Nanobody substitutions against an Achromobacter phage-like protein

The target was a phage-like protein from Achromobacter.

Target sequence: MSFVVTRRPIAAIEVDVSVHGADGKPVAINFVAQYHRHSPEQLADLRDGMVSKARAAQGLGPIVREDGSVPAYSYASDIDFIKEKMAGWLGVKDASGDSVPFSAGSLGQVLEDWPELVIPLHNGFFAAHEGAKKKN

Starting nanobody, numbered sequentially along the chain: EVQLVESGGGVVQPGGSLRLSCAASGFTFSDYSMYWYRQAAGIERELIARIKNDGTTDYVDSVKGRFTISRDNSENTMYLQMNSLRAEDTGLYYCAKPSGLGKVTMLGIWGQGTLVTVSS

Structure prediction before any mutation:
Amino acid sequence: MSFVVTRRPIAAIEVDVSVHGADGKPVAINFVAQYHRHSPEQLADLRDGMVSKARAAQGLGPIVREDGSVPAYSYASDIDFIKEKMAGWLGVKDASGDSVPFSAGSLGQVLEDWPELVIPLHNGFFAAHEGAKKKN
Amino acid sequence: EVQLVESGGGVVQPGGSLRLSCAASGFTFSDYSMYWYRQAAGIERELIARIKNDGTTDYVDSVKGRFTISRDNSENTMYLQMNSLRAEDTGLYYCAKPSGLGKVTMLGIWGQGTLVTVSS
Repeated sequence: MSFVVTRRPIAAIEVDVSVHGADGKPVAINFVAQYHRHSPEQLADLRDGMVSKARAAQGLGPIVREDGSVPAYSYASDIDFIKEKMAGWLGVKDASGDSVPFSAGSLGQVLEDWPELVIPLHNGFFAAHEGAKKKN
Repeated sequence: EVQLVESGGGVVQPGGSLRLSCAASGFTFSDYSMYWYRQAAGIERELIARIKNDGTTDYVDSVKGRFTISRDNSENTMYLQMNSLRAEDTGLYYCAKPSGLGKVTMLGIWGQGTLVTVSS
């Protein structure tokens, strides 16, 4: 008999980036991104898949593990990755100052309007699982 | 050593009010956004509110209009004023901070929590 675990813990990061607006002046973007937490094994699979994708771009073969398996990064775009992995946000507001509810649609629109967020949110997924190092 | 110590939890009736405190030490409190989480029995921790170092506040819909987050940087203390309390607000309340300063930082440092019980 299999046991299916449906409860998934949430991991969160604070995004604090500066981008240039249409007038060339900096626009500060600060909010909390929430992600579905993944197991260390799932993360290792994703990381190996990303390396295999980069290797393919250089004409090299994928990572093949000792058991013969070939982990893959099967997302068509980084936007698709972010849409699957994000579970919520806090501090995303519209022009009226009202909170924007999190959804695949609203996340998609934000990423289309602010493509500079793609890299921080993609990296943020992995950062949320690694624990930030404390610098003393 | 970084420490976050929550206090002010207790038992209140529905419609009542309670004020939580989070005493912070071991870091420059005024440089950080600060956060409140809560955890009801059997469910995962829920981020409910934040206050940025510039005083800007954000709330999840379930507490908006009822809870007010504030901070006193001279006392290294954050507060959560909870009004119009409901049974579903029952849970363990944690303050939290980002692990560091940067473009993308984990919200991964918590206190021990303070228990809030809303019962008739």

All structures and binding outcomes here were computed predictions, and none was measured in an experiment.

1. The first mutant had valine in place of Leu107, a binder CDR3 residue that lay against target Ala12 and Val32 and shared a backbone hydrogen bond with Ala12. With valine, the binder was expected to bind less tightly than the starting design, which remained the reference. Val107 kept the Ala12 contacts but touched Ile13 instead of Val32, and binder Arg50 and Lys52 lost contacts with target Asn30. The shorter side chain probably had too little reach.

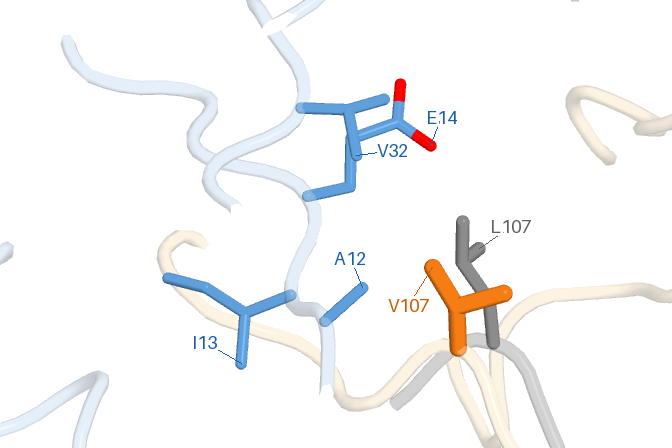
Valine (orange) in place of binder Leu107 (gray), with target Ala12, Ile13, Glu14 and Val32 in blue. Here and below, any dashes link polar atoms that lie close in one sampled model; only those that persist from model to model count as bonds in the text.

2. Leucine went in place of Val104, which in CDR3 rested against target Ile13 and Pro120. Compared with the reference, this mutant ranked higher for predicted binding and became the new reference. Leu104 kept those neighbors and added Val15 and Asn123, although binder Leu107 lost touch with target Val32. The extra carbon probably filled more of the largely nonpolar space between the target's strand and helix.

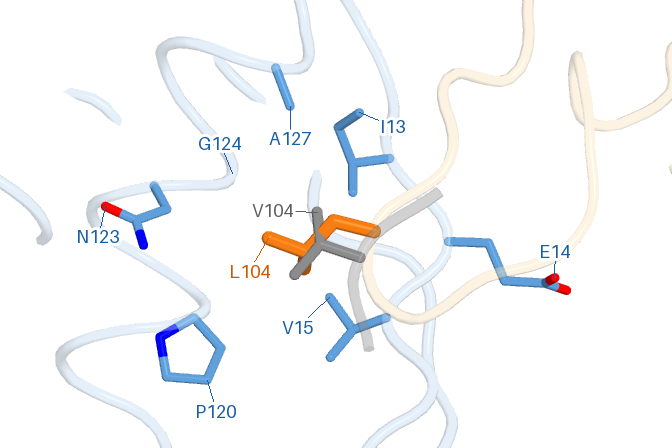
Leucine in place of binder Val104, with target Ile13, Val15, Pro120 and Asn123.

3. Glutamine was put in place of Tyr35, a CDR1 residue that hydrogen-bonded to target Glu14 and leaned on Val32. The substitution was expected to lower affinity sharply, and the reference stood. The mutant could not be placed reliably on the target. Glutamine can form hydrogen bonds, but it probably lacked the reach and packing surface of the aromatic side chain.

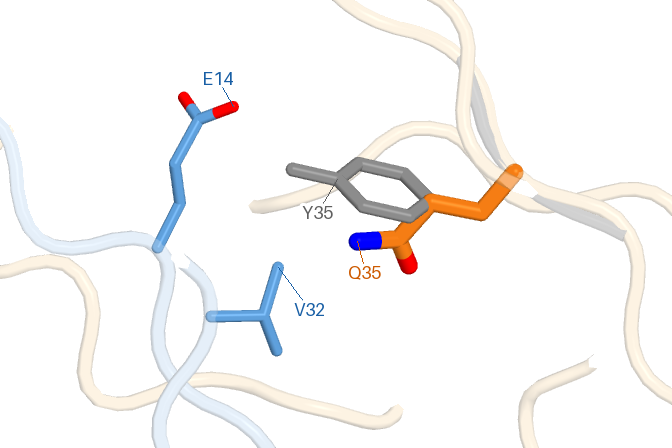
Glutamine in place of binder Tyr35, overlaid on the reference pose with target Glu14 and Val32.

4. This mutant had proline in place of Leu104, which contacted target Ile13, Val15, Pro120 and Asn123. It was predicted to bind far worse and was dropped. No dependable complex emerged. Proline is shorter and restricts the backbone, so it may have both left a gap and distorted the stretch of CDR3 that paired with the target's strand.

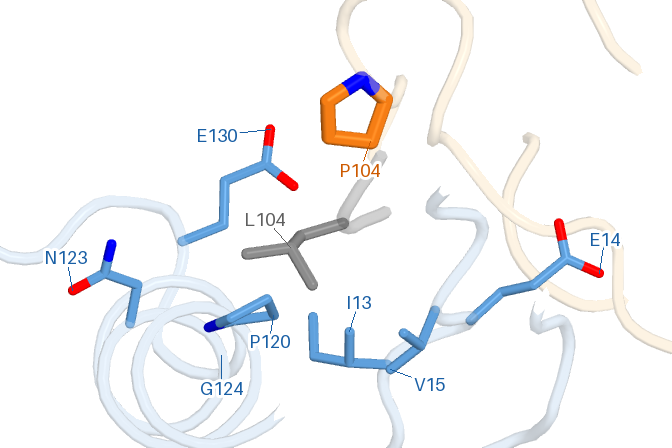
Proline in place of binder Leu104, overlaid on the reference pose with target Ile13, Val15, Pro120 and Asn123.

5. Phenylalanine went in place of Leu104, between target Ile13 and Val15 on the strand and Pro120 and Asn123 on the helix. The computed verdict was far worse binding, so leucine stayed. The ring kept Ile13, Val15 and Pro120, lost Asn123, and reached Gly124 and Ala127. The contacts alone did not explain so large a drop, though the rigid ring may have been too bulky to fit without strain.

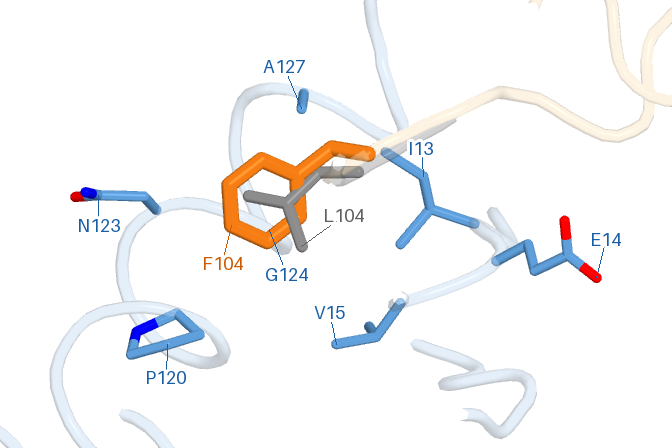
Phenylalanine in place of binder Leu104, with target Ile13, Val15, Pro120, Asn123, Gly124 and Ala127.

6. Arginine was put in place of Lys103, a CDR3 residue that paired backbone to backbone with target Asp16 and touched Val17. With arginine, the binder was expected to bind about as tightly, and the reference kept lysine. The contacts were unchanged, probably because either long, positive side chain could lie along Val17 while the main chain supplied the hydrogen bond.

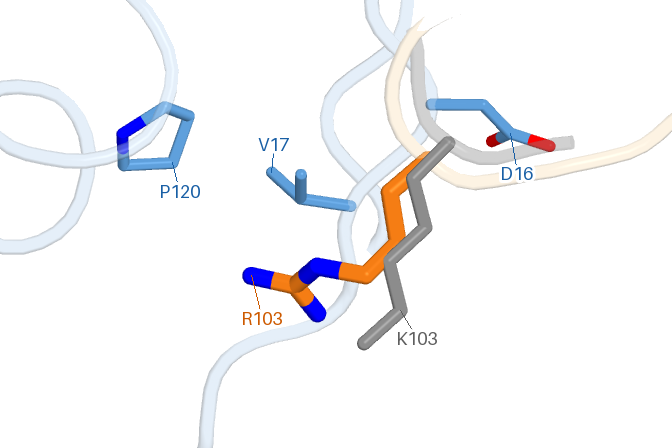
Arginine in place of binder Lys103, with target Asp16, Val17 and Pro120.

7. This mutant had histidine in place of Pro98, a CDR3 residue that only grazed target Glu14. It ranked below the reference for predicted binding and was not kept. His98 lay against Glu14, and binder Leu107 gained contact with target Ile13 and Glu14. These gains did not account for the decline. Proline may have mattered more for holding the loop in shape.

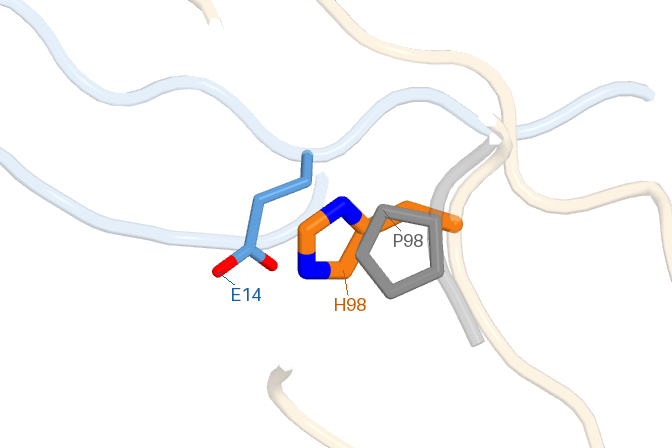
Histidine in place of binder Pro98, with target Glu14.

8. Serine went in place of Asp58, which in CDR2 formed a salt bridge with target Lys93 and sat against Leu90 and Gly91. The substitution was expected to reduce affinity greatly, so aspartate stayed. The binder's position on the target became uncertain. Small, neutral serine could not balance the lysine's charge, which was the likely cost.

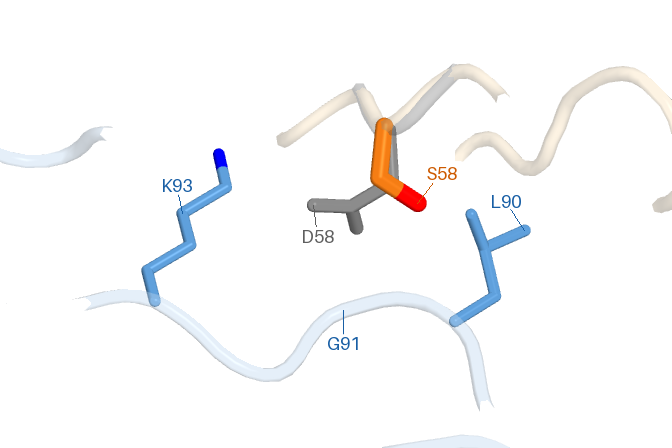
Serine in place of binder Asp58, overlaid on the reference pose with target Leu90, Gly91 and Lys93.

9. Isoleucine was put in place of Arg50, a CDR2 residue that made a salt bridge with target Glu14, hydrogen-bonded to the side chain and backbone of Asn30, and touched Leu90. The mutant was predicted to bind much more weakly and was set aside. It gave no trustworthy binding geometry. A short hydrocarbon side chain presumably left the polar target groups without their partner.

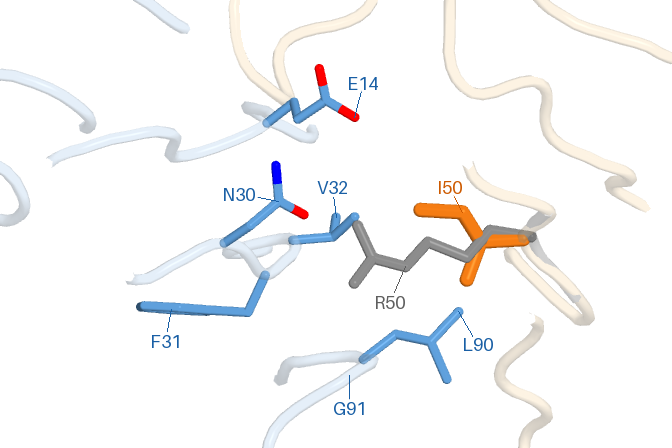
Isoleucine in place of binder Arg50, overlaid on the reference pose with target Glu14, Asn30 and Leu90.

10. This mutant had alanine in place of Tyr35, the CDR1 partner of target Glu14 and Val32. The prediction was far worse binding, and tyrosine was retained. The modelled complex was too uncertain to read. Removing both ring and hydroxyl probably opened a cavity beside Val32 while giving up the hydrogen bond to Glu14.

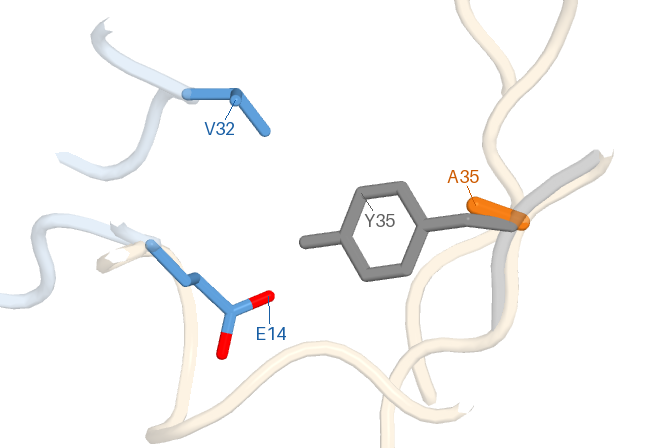
Alanine in place of binder Tyr35, overlaid on the reference pose with target Glu14 and Val32.

11. Phenylalanine went in place of Asp58, which paired with target Lys93 beside Leu90 and Gly91. With phenylalanine, the binder was expected to bind far less tightly, leaving the reference unchanged. No reliable arrangement was found. As with serine, loss of the negative charge was the likely cause, and the large ring may also have crowded the target's loop.

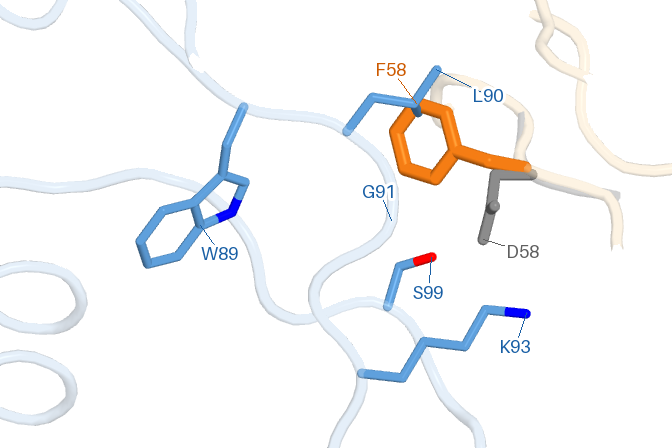
Phenylalanine in place of binder Asp58, overlaid on the reference pose with target Trp89, Leu90, Gly91 and Lys93.

12. Asparagine was put in place of Leu104, which nestled among target Ile13, Val15, Pro120 and Asn123. Against the reference, the mutant ranked far lower for predicted binding and was dropped. Its contacts could not be assigned with confidence. Asparagine is close to leucine in shape but polar, suggesting that this space needed nonpolar character as well as a suitable size.

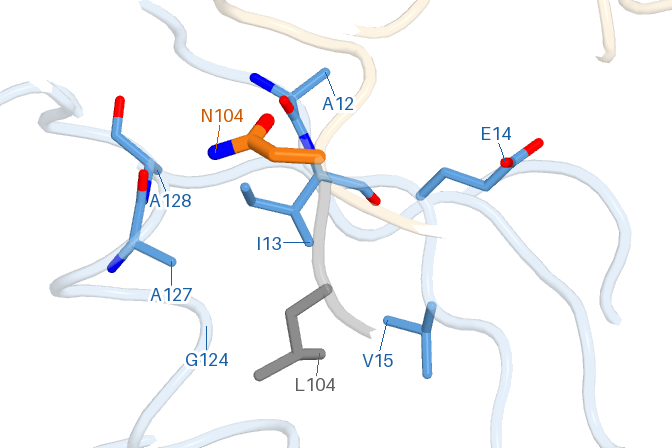
Asparagine in place of binder Leu104, overlaid on the reference pose with target Ile13, Val15, Gly124 and Ala127.

13. This mutant had leucine in place of Thr105, whose CDR3 backbone hydrogen-bonded to that of target Glu14. The substitution was expected to lower affinity steeply, so threonine stayed. The mutant had no well-defined placement, and a backbone contact did not itself explain the sensitivity. Threonine's beta-branched side chain may have favored the extended shape needed for strand pairing.

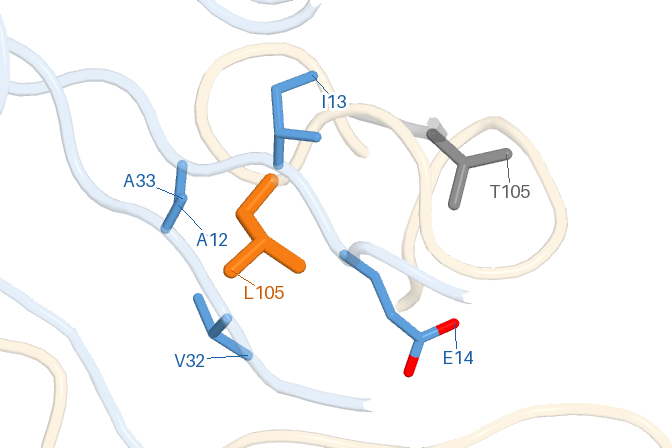
Leucine in place of binder Thr105, overlaid on the reference pose with target Ala12, Ile13, Glu14 and Val32.

14. Tryptophan went in place of Thr105, the main-chain partner of target Glu14. This mutant was predicted to bind far worse and was not carried forward. How it would sit on the target was unclear. Together with the leucine result, this suggested little room for a larger side chain, though loss of threonine's hydroxyl or branching could also have mattered.

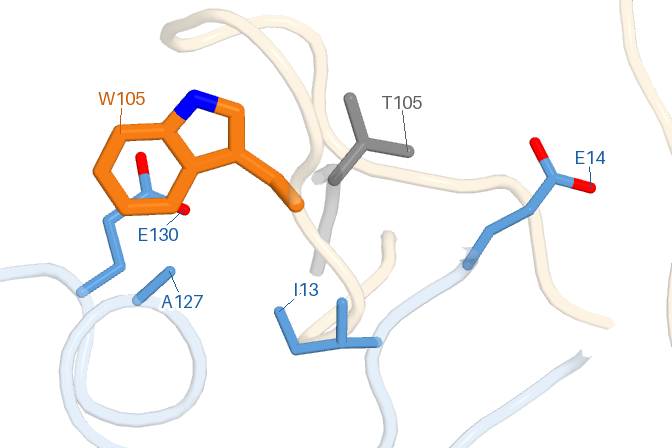
Tryptophan in place of binder Thr105, overlaid on the reference pose with target Ile13, Glu14, Ala127 and Glu130.

15. Asparagine was put in place of Arg50, which reached target Glu14, Asn30 and Leu90. The computed call was much weaker binding, and arginine remained. No credible complex resulted. Since polar asparagine fared poorly as isoleucine had, the position probably depended on arginine's length, its charge or both.

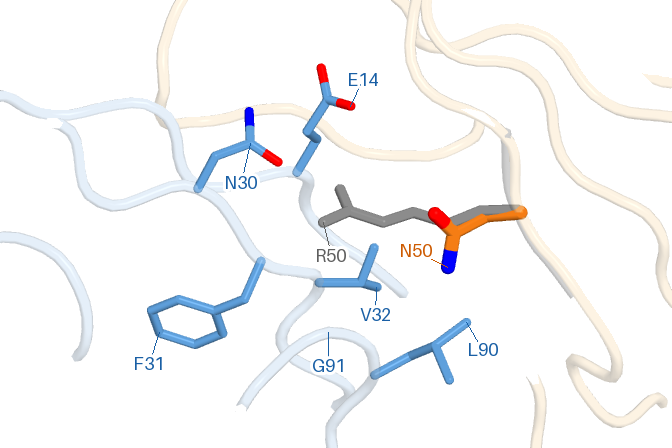
Asparagine in place of binder Arg50, overlaid on the reference pose with target Glu14, Asn30, Val32 and Leu90.

16. This mutant had proline in place of Gly102, a CDR3 residue in marginal contact with target Asp16. With proline, the binder was expected to bind much less tightly, so glycine stayed. The binding mode was unresolved. Glycine allows backbone angles that proline cannot adopt, and the loop may have needed them to line up with the target's strand.

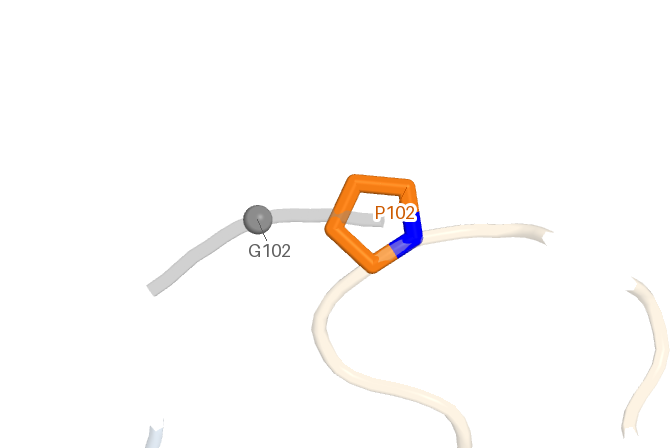
Proline in place of binder Gly102, with no target residue near enough to be drawn.

17. Isoleucine went in place of Leu107, which in the reference touched target Ala12 and hydrogen-bonded to its backbone. The mutant ranked higher for predicted binding and became the reference. Ile107 kept the Ala12 contacts and regained target Val32, while binder Leu47 lost contact with that residue. Isoleucine probably combined a strand-favoring branch with the reach that valine lacked.

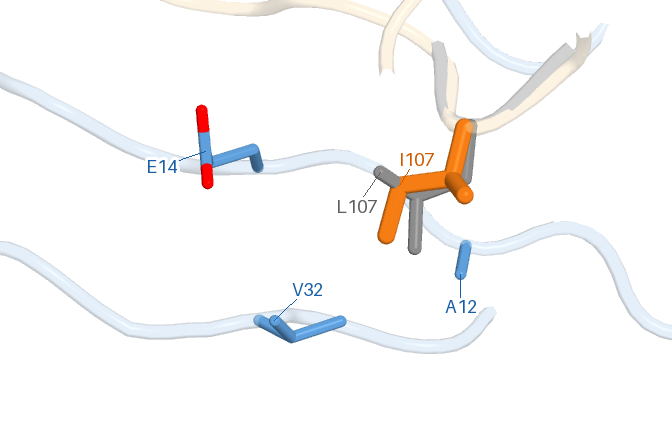
Isoleucine in place of binder Leu107, with target Ala12, Glu14 and Val32.

The best design overall had leucine in place of Val104 and isoleucine in place of Leu107, and it ranked far above the start for predicted binding.

Final sequence: EVQLVESGGGVVQPGGSLRLSCAASGFTFSDYSMYWYRQAAGIERELIARIKNDGTTDYVDSVKGRFTISRDNSENTMYLQMNSLRAEDTGLYYCAKPSGLGKLTMIGIWGQGTLVTVSS

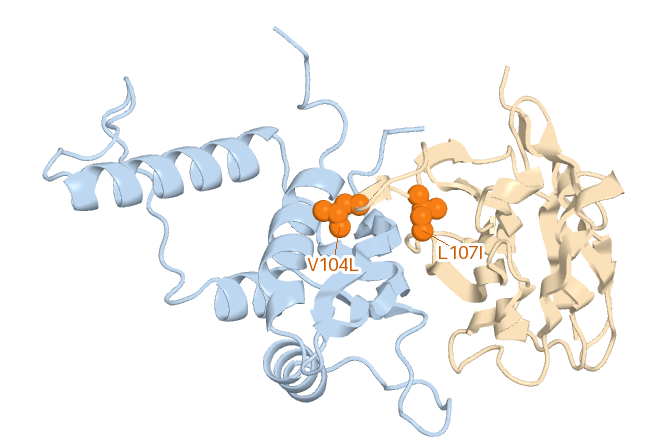
The final complex, with the target pale blue, the binder pale orange and the substituted Leu104 and Ile107 side chains as orange spheres.

The predictions favored a binder whose CDR3 paired with the target's strand, with the backbones of binder positions 103, 105 and 107 bonded to target Asp16, Glu14 and Ala12, respectively. Medium-sized aliphatic side chains did best at the packing positions tested: leucine at 104, between strand and helix, and isoleucine at 107, against target Ala12 and Val32. Position 103 accepted lysine or arginine, while threonine was preferred at 105.

Outside CDR3, the predictions favored binder Tyr35 against target Glu14 and Val32, and negatively charged Asp58 opposite target Lys93. They also favored the binder's long, positive Arg50, which in the final model hydrogen-bonded to target Asn30 and touched Val32, though without its earlier salt bridge. They argued against smaller, polar or aromatic residues at 104, valine at 107, bulky residues at 105, shorter side chains at 35 or 50, and neutral ones at 58. They also disfavored removing proline at 98 or introducing it at 102, where loop shape probably mattered more than direct contact.